# Nanobody design against a DUF1934 domain-containing protein

The target is a DUF1934 domain-containing protein from Candidatus Faeciplasma.

Target sequence: MRDAIISIKSIQTSGEETDTTEIITEGQYVIVSFDGSLLIRYNETEATGYDGSTTTVNVIDGKWLKMIRTGSSEAELLVELDKKNYCHYNTPFGSLTMGVSAEKVEASYSDEGAHVLAEYIIDVNSLLVGKYSLKIDVRPV

Starting nanobody (numbered sequentially, not by an antibody scheme): QVQLQESGGGLVQAGGSLRLSCAASGSLVNIVYEGWYRQAPGKQREFVAISKDGRKKYAGSVKGRFTISRDNAKNTVYLQMNSLEPEDTAVYYCNVDLFFNAYWGQGTQVTVSA

This is the structural model for those sequences.
Amino acid sequence: MRDAIISIKSIQTSGEETDTTEIITEGQYVIVSFDGSLLIRYNETEATGYDGSTTTVNVIDGKWLKMIRTGSSEAELLVELDKKNYCHYNTPFGSLTMGVSAEKVEASYSDEGAHVLAEYIIDVNSLLVGKYSLKIDVRPV
Amino acid sequence: QVQLQESGGGLVQAGGSLRLSCAASGSLVNIVYEGWYRQAPGKQREFVAISKDGRKKYAGSVKGRFTISRDNAKNTVYLQMNSLEPEDTAVYYCNVDLFFNAYWGQGTQVTVSA
């Protein structure tokens, strides 16, 4: 994997309320030879609130994005166009099942870096939680 | 970006009461859960209380003595701590989880003397 600076911008919207988070961190990326997908990896920090965890993002333009957090806090997210997925989100007292409905999965990547945008909707027990936008920019060092 | 600030900690004699407050700066959307954790010297941070949409859970060691509550108008979460014991001595942290984003306060010290 190649060393990079990872910029993550996350927007959550529920009704009229919006929460925006922007993180810049060190990580790595690679274009996976087997399937041509983009793979991004970074350690979580105190700034993200999941210190002691590692996050892996794997994406194919126009198809899907998968995000897995492992370590001190565990969660999965699968944003797949044309298919609703059910993902596990661990909490201190048990796992929640999220319904994830994709609206957009866009990615461009090369040896010069990457740009990723995913837009999706989360529900729990078919009750709408909110709308989400995840933008990831990768700049090789 | 949200910041959490705990207050209400201090020194209290065994059998006494304290109320901790955790105020949030900014909007909290899509709360998965919120709660209180504590860390005593030389120990790992441990769960105390969690709340989600009025549902509440407590660690066995504090059940019946501690109560978590929320004031939405003040964007503040509380921990009412009654019948305090020396074993409750710790730094208390509030936490809010917003699906893939989490916020933690800096902590407030609670010391319970015998």
């Amino acid at each position: 994997m190649r060393d990079a600076i990872i910029s993550i911008k996350s927007i959550q919207t529920s009704g009229e309320e919006t929460d925006t988070t922007e993180i810049i961190t060190e990580g790595q990326y690679v274009i996976v030879s087997f399937d041509g997908s983009l793979l991004i990896r970074y350690n979580e920090t105190e700034a993200t609130g999941y210190d002691g965890s590692t996050t892996t993002v794997n994406v194919i333009d126009g198809k899907w994005l998968k995000m897995i957090r492992t370590g001190s806090s565990e969660a999965e997210l699968l944003v797949e166009l044309d298919k609703k997925n059910y993902c596990h989100y661990n909490t201190p007292f048990g796992s929640l099942t999220m319904g994830v409905s994709a609206e957009k999965v866009e990615a461009s990547y090369s040896d010069e870096g990457a740009h990723v945008l995913a837009e999706y909707i989360i529900d729990v027990n078919s009750l709408l939680v909110g709308k989400y936008s995840l933008k990831i920019d990768v700049r090789p060092v | 970006q949200v910041q959490l600030q705990e207050s209400g900690g201090g020194l209290v004699q065994a059998g006494g009461s304290l109320r901790l407050s955790c105020a949030a700066s900014g909007s909290l959307v899509n709360i998965v859960y919120e709660g209180w954790y504590r860390q005593a010297p030389g120990k790992q941070r441990e769960f105390v209380a969690i709340s989600k949409d009025g549902r509440k859970k407590y660690a066995g060691s504090v059940k019946g003595r501690f109560t978590i509550s929320r004031d939405n108008a003040k964007n503040t979460v509380y921990l009412q701590m009654n019948s305090l014991e020396p074993e409750d001595t710790a730094v208390y942290y509030c936490n809010v989880d917003l699906f893939f984003n989490a916020y933690w306060g800096q902590g407030t010290q609670v010391t319970v003397s015998a």

All structures and binding effects described here are computational predictions, not measurements.

Step 1. A102G leaves predicted binding essentially unchanged. Ala102, in the binder's CDR3, rests against the target's loop residues Gly49 and Tyr50. Glycine gives up that packing and makes a backbone hydrogen bond to Tyr50, while a few contacts shift elsewhere. The methyl group seems dispensable, perhaps because the new bond offsets its loss. The starting design remains the parent.

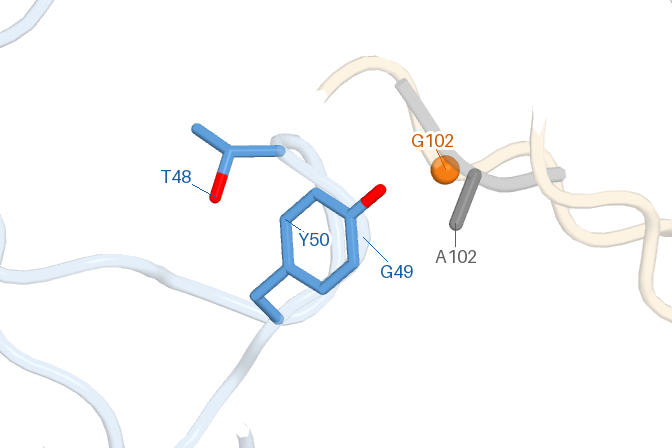
A102G near the target's Thr48, Gly49 and Tyr50, with the old side chain in gray, the new one in orange and target residues in blue. Dashes in these pictures mark polar contacts in a single prediction; the discussion ignores those that don't recur across predictions.

Step 2. Y33S is predicted to diminish binding sharply. Tyr33, in the binder's CDR1, lies against Thr91 and Pro92 in a target loop, and with serine the complex can no longer be modelled reliably. Aromatic rings stack well on proline, and a small polar side chain probably cannot supply that surface. Tyr33 stays.

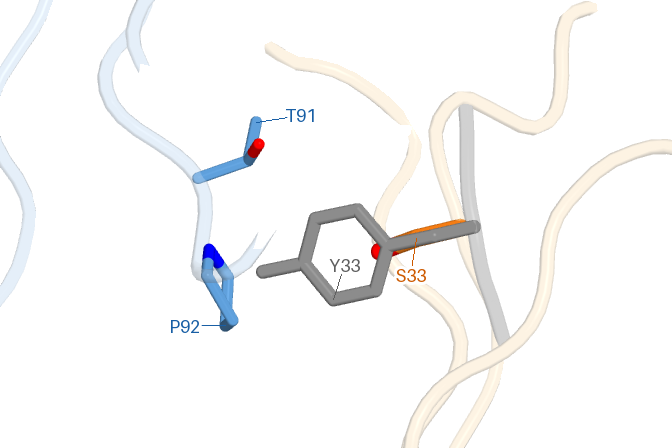
Y33S beside the target's Thr91 and Pro92.

Step 3. With D97S, the modelled interaction gets much weaker. The binder's Asp97, in CDR3, hydrogen-bonds to the target's Tyr50 and Tyr89 and also packs against them. The serine variant has no dependable placement on the target. A carboxylate is a good acceptor for tyrosine hydroxyls, whereas the shorter, neutral serine is unlikely to bridge these residues. The edit is dropped.

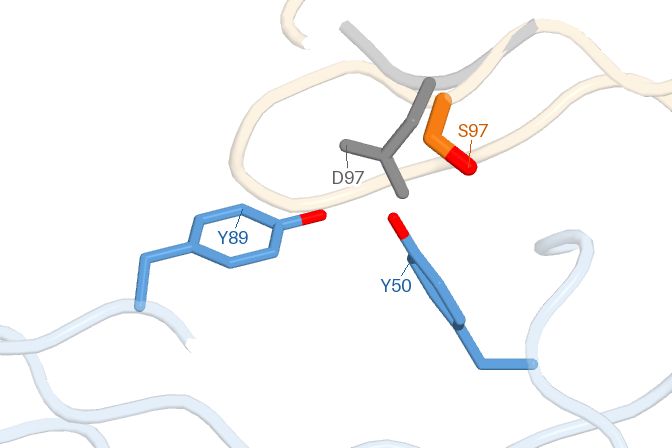
D97S with the target's Tyr50 and Tyr89.

Step 4. I50D is far inferior by the score. Ile50, in the binder's CDR2, sits against the target's Pro92 and Phe93, and aspartate leaves the binding arrangement uncertain. The likely cost is placing a charge, which needs water or a polar partner, against nonpolar rings. The parent is unchanged.

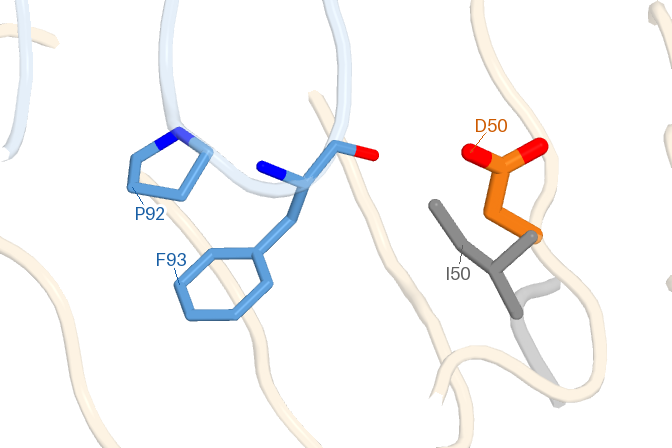
I50D next to the target's Pro92 and Phe93.

Step 5. D97G is predicted to diminish binding severely. Glycine removes the side chain that bonds to the target's Tyr50 and Tyr89, and no convincing complex emerges. Extra flexibility in CDR3 may contribute, but the similar result with serine points to the missing carboxylate as the shared cause. Asp97 stays.

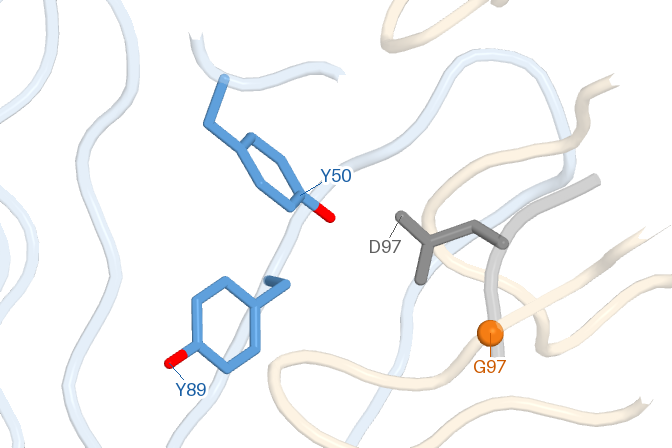
D97G with the target's Tyr50 and Tyr89.

Step 6. Y33K makes the modelled interaction much weaker. The binder's tyrosine covers the target's Thr91 and Pro92, while the lysine variant cannot be positioned with confidence. Lysine is long, but it is also flexible and charged, so length alone apparently does not replace a flat ring. The edit is not kept.

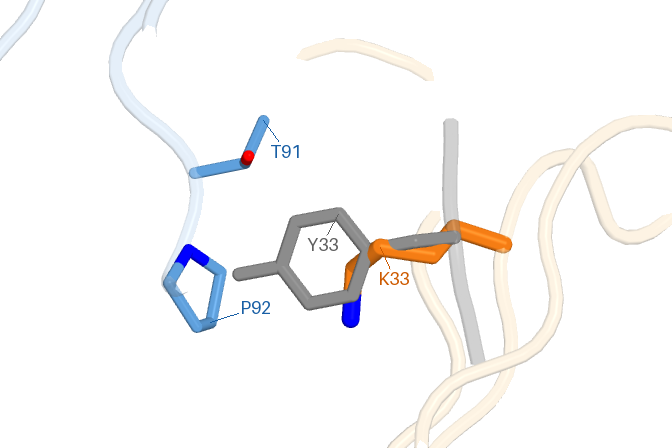
Y33K laid onto the earlier design's pose, with the target's Thr91 and Pro92.

Step 7. By the score, S27N is level with the parent. Ser27, in the binder's CDR1, hydrogen-bonds to the target's Glu17, whereas asparagine only grazes Glu17 and Asp19. That bond seems to contribute little, perhaps because water can satisfy the same groups. The parent keeps its serine.

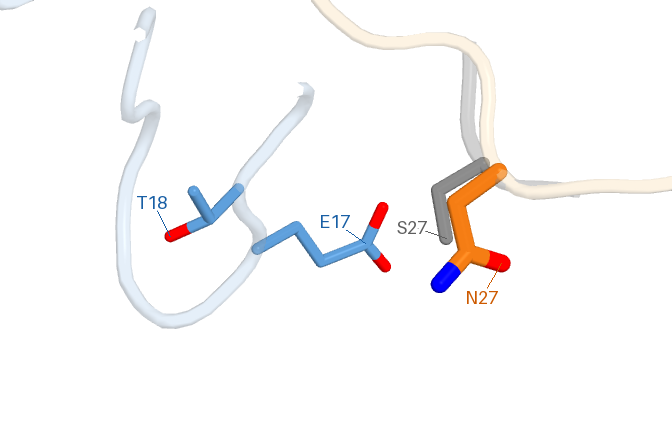
S27N near the target's Glu17 and Thr18.

Step 8. I50V is predicted to boost binding. Valine is one carbon smaller than isoleucine and keeps the nonpolar contact with the target's Pro92 and Phe93 that would ill suit aspartate. Elsewhere, the binder's Val29 gains packing against the target's Ser14, and its Asn101 gains a hydrogen bond to the target's Ser10. The local contacts do not explain the gain, though a smaller side chain may let the binder settle a little differently. This variant becomes the parent.

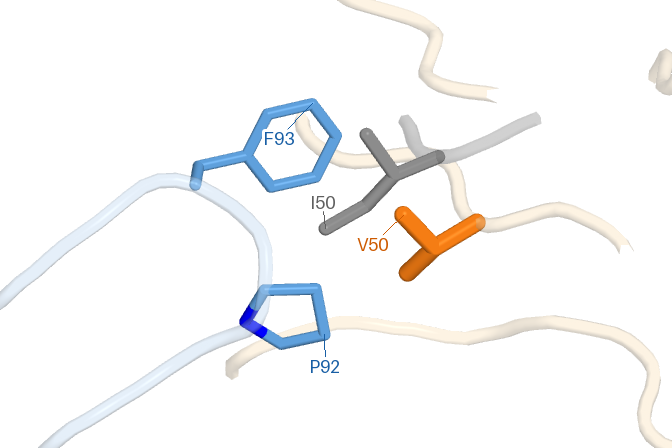
I50V against the target's Pro92 and Phe93.

Step 9. S51M has no appreciable effect on predicted binding. At this CDR2 position, serine and methionine alike make only glancing contact with the target's Phe93, and the binder's Val29 loses its packing on the target's Ser14. The added hydrophobic bulk seems to find little target surface to cover. The edit is not carried forward.

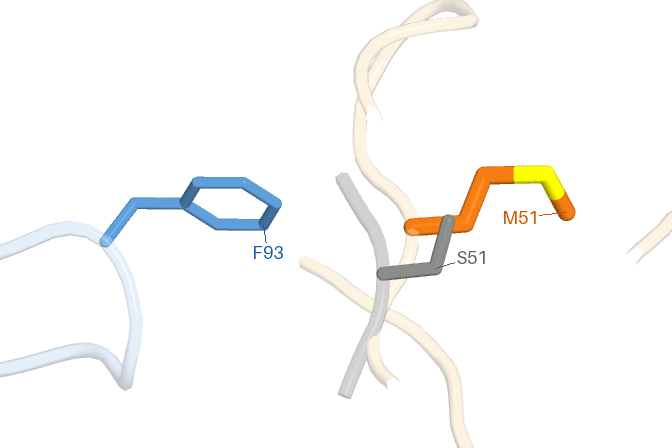
S51M near the target's Phe93.

Step 10. Y33Q is much inferior to the parent by the score. The packing of the binder's Tyr33 on the target's Thr91 and Pro92 gives way to a complex too uncertain to interpret. Glutamine is fairly large and uncharged, which suggests that neither the smallness of serine nor the charge of lysine is the whole problem. All of them lack an aromatic face. Tyr33 is retained.

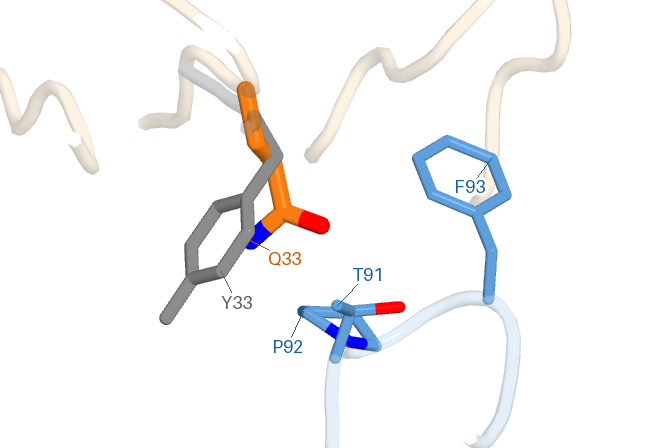
Y33Q laid onto the earlier design's pose, with the target's Thr91, Pro92 and Phe93.

Step 11. The modelled interaction gets weaker with F99V. Phe99, in the binder's CDR3, packs into a largely hydrophobic patch formed by the target's strand residues Tyr89, Leu96, Met98 and Val129. Valine keeps only the Met98 contact from that set, packs on Ile122 and Tyr132, and makes a backbone hydrogen bond to Gln12. Neighboring bonds rearrange too: the binder's Leu98 switches from the target's Gln12 to Tyr89, and its Asn101 from the target's Ser10 to Thr21. Valine is nonpolar but probably too small to fill the space the ring occupies. Phe99 stays.

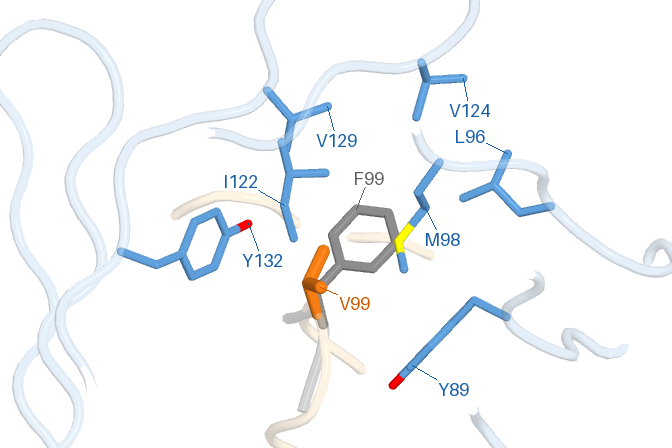
F99V among the target's Tyr89, Leu96, Met98, Ile122, Val124, Val129 and Tyr132.

Step 12. N30Y is superior to the parent by the score. Asn30, in the binder's CDR1, hydrogen-bonds to the target's Gln12 and Tyr132 and packs on Val129. Tyrosine loses those bonds but keeps the packing, while the binder's Phe99 gains a backbone hydrogen bond to the target's Gln12 and contact with Val124. A ring may cover the nonpolar Val129 better than an amide does, and Phe99 may be better seated as well. The new parent carries I50V+N30Y.

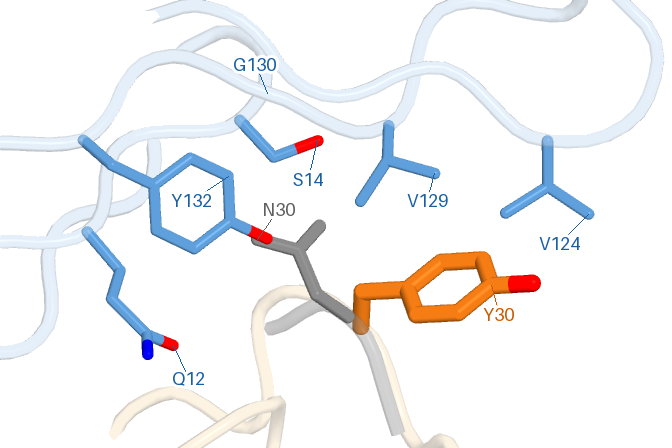
N30Y with the target's Gln12, Ser14, Val124, Val129, Gly130 and Tyr132.

Step 13. For Y33V, the prediction is greatly diminished binding. Valine still packs on the target's Thr91 and Pro92, as tyrosine does, and also touches Phe93. Farther away, the binder's Leu98 and Phe99 lose their backbone hydrogen bonds to the target's Gln12, and its Val29 loses contact with the target's Glu17. Touching the loop with a nonpolar group appears not to be enough. The broad ring may hold the binder at an angle that supports the rest of the interface. The parent is unchanged.

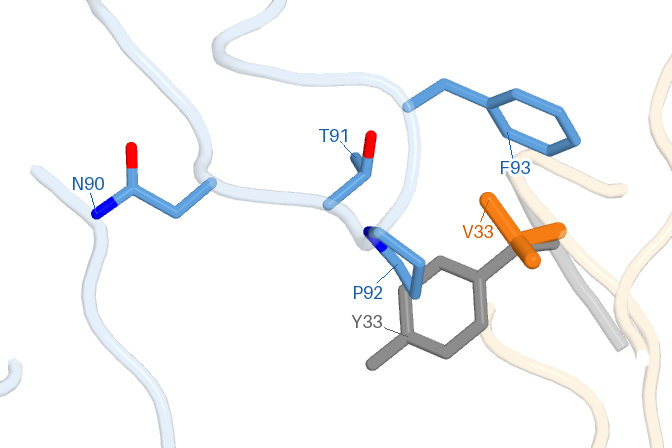
Y33V beside the target's Asn90, Thr91, Pro92 and Phe93.

Step 14. Under L28H, the modelled interaction holds roughly steady. Leu28, in the binder's CDR1, has no consistent contact with the target, and histidine merely brushes the target's Glu17. The binder's Val2 and Ser27 pick up contacts with the target's Asp19, while its Phe99 loses the backbone bond to the target's Gln12. The side chain seems peripheral, and these shifts may cancel out. Leu28 stays.

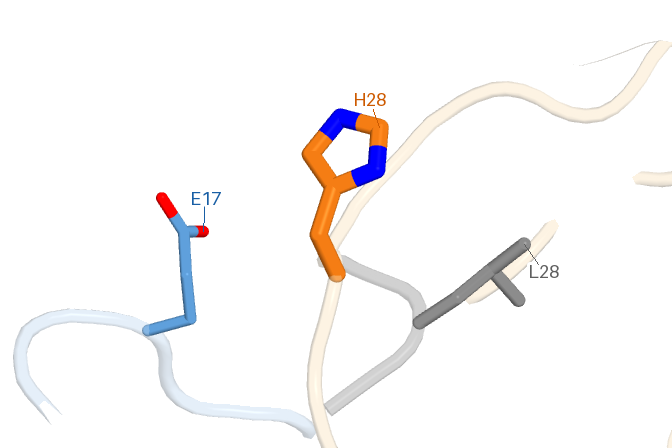
L28H near the target's Glu17.

Step 15. L98M makes the modelled interaction stronger. The binder's Leu98, in CDR3, engages the target through a backbone hydrogen bond to Gln12. Methionine keeps that bond and adds packing against the target's Asp19. The binder's Val2 also gains a backbone hydrogen bond to Asp19, while its Tyr103 stops packing on that residue. An unbranched, flexible side chain may reach along this strand more easily than leucine. The edit joins the parent.

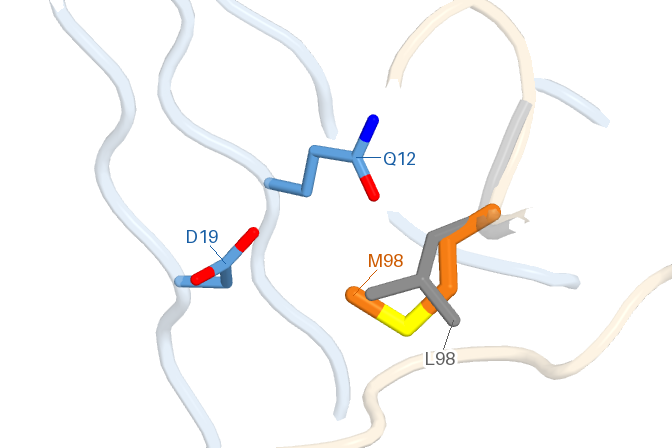
L98M with the target's Gln12 and Asp19.

Step 16. A102G, now on the parent carrying I50V+N30Y+L98M, scores about the same as that parent. As in step 1, packing on the target's Gly49 and Tyr50 is exchanged for a backbone hydrogen bond to Tyr50. The binder's Phe99 also gains contact with the target's Tyr132. The exchange appears neutral in both backgrounds, and Ala102 is retained.

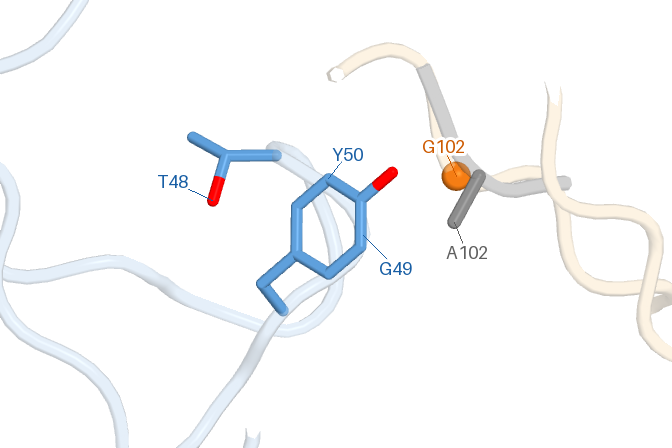
A102G near the target's Thr48, Gly49 and Tyr50.

The best design overall is I50V+N30Y+L98M. It is far superior to the starting nanobody by the score, and its interface is modelled with confidence.

Final sequence: QVQLQESGGGLVQAGGSLRLSCAASGSLVYIVYEGWYRQAPGKQREFVAVSKDGRKKYAGSVKGRFTISRDNAKNTVYLQMNSLEPEDTAVYYCNVDMFFNAYWGQGTQVTVSA

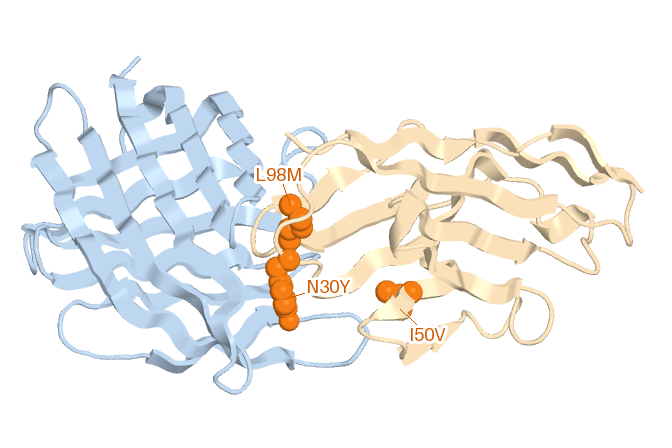
The whole final complex, with the target in pale blue, the binder in pale orange and the side chains that differ from the start as orange spheres.

Against this target, the predictions favor a binder that covers the Thr91–Phe93 loop with tyrosine at position 33 and a compact nonpolar side chain, preferably valine, at position 50. They favor aspartate at binder position 97, bonding to the target's Tyr50 and Tyr89, and phenylalanine at 99, filling the hydrophobic patch around the target's Leu96, Met98 and Val129. The binder's Phe100 packs nearby on the target's Met67, Ala75 and Leu77, though its importance is untested. Tyrosine at binder position 30, against the target's Val129, and methionine at 98, against the target's Asp19, each add to predicted binding.

Binder positions 27, 28, 51 and 102 tolerate the edits tried but gain nothing clear from them. The predictions argue against replacing the aromatic ring at 33, removing the carboxylate at 97, putting a negative charge at 50, or shrinking the side chain at 99.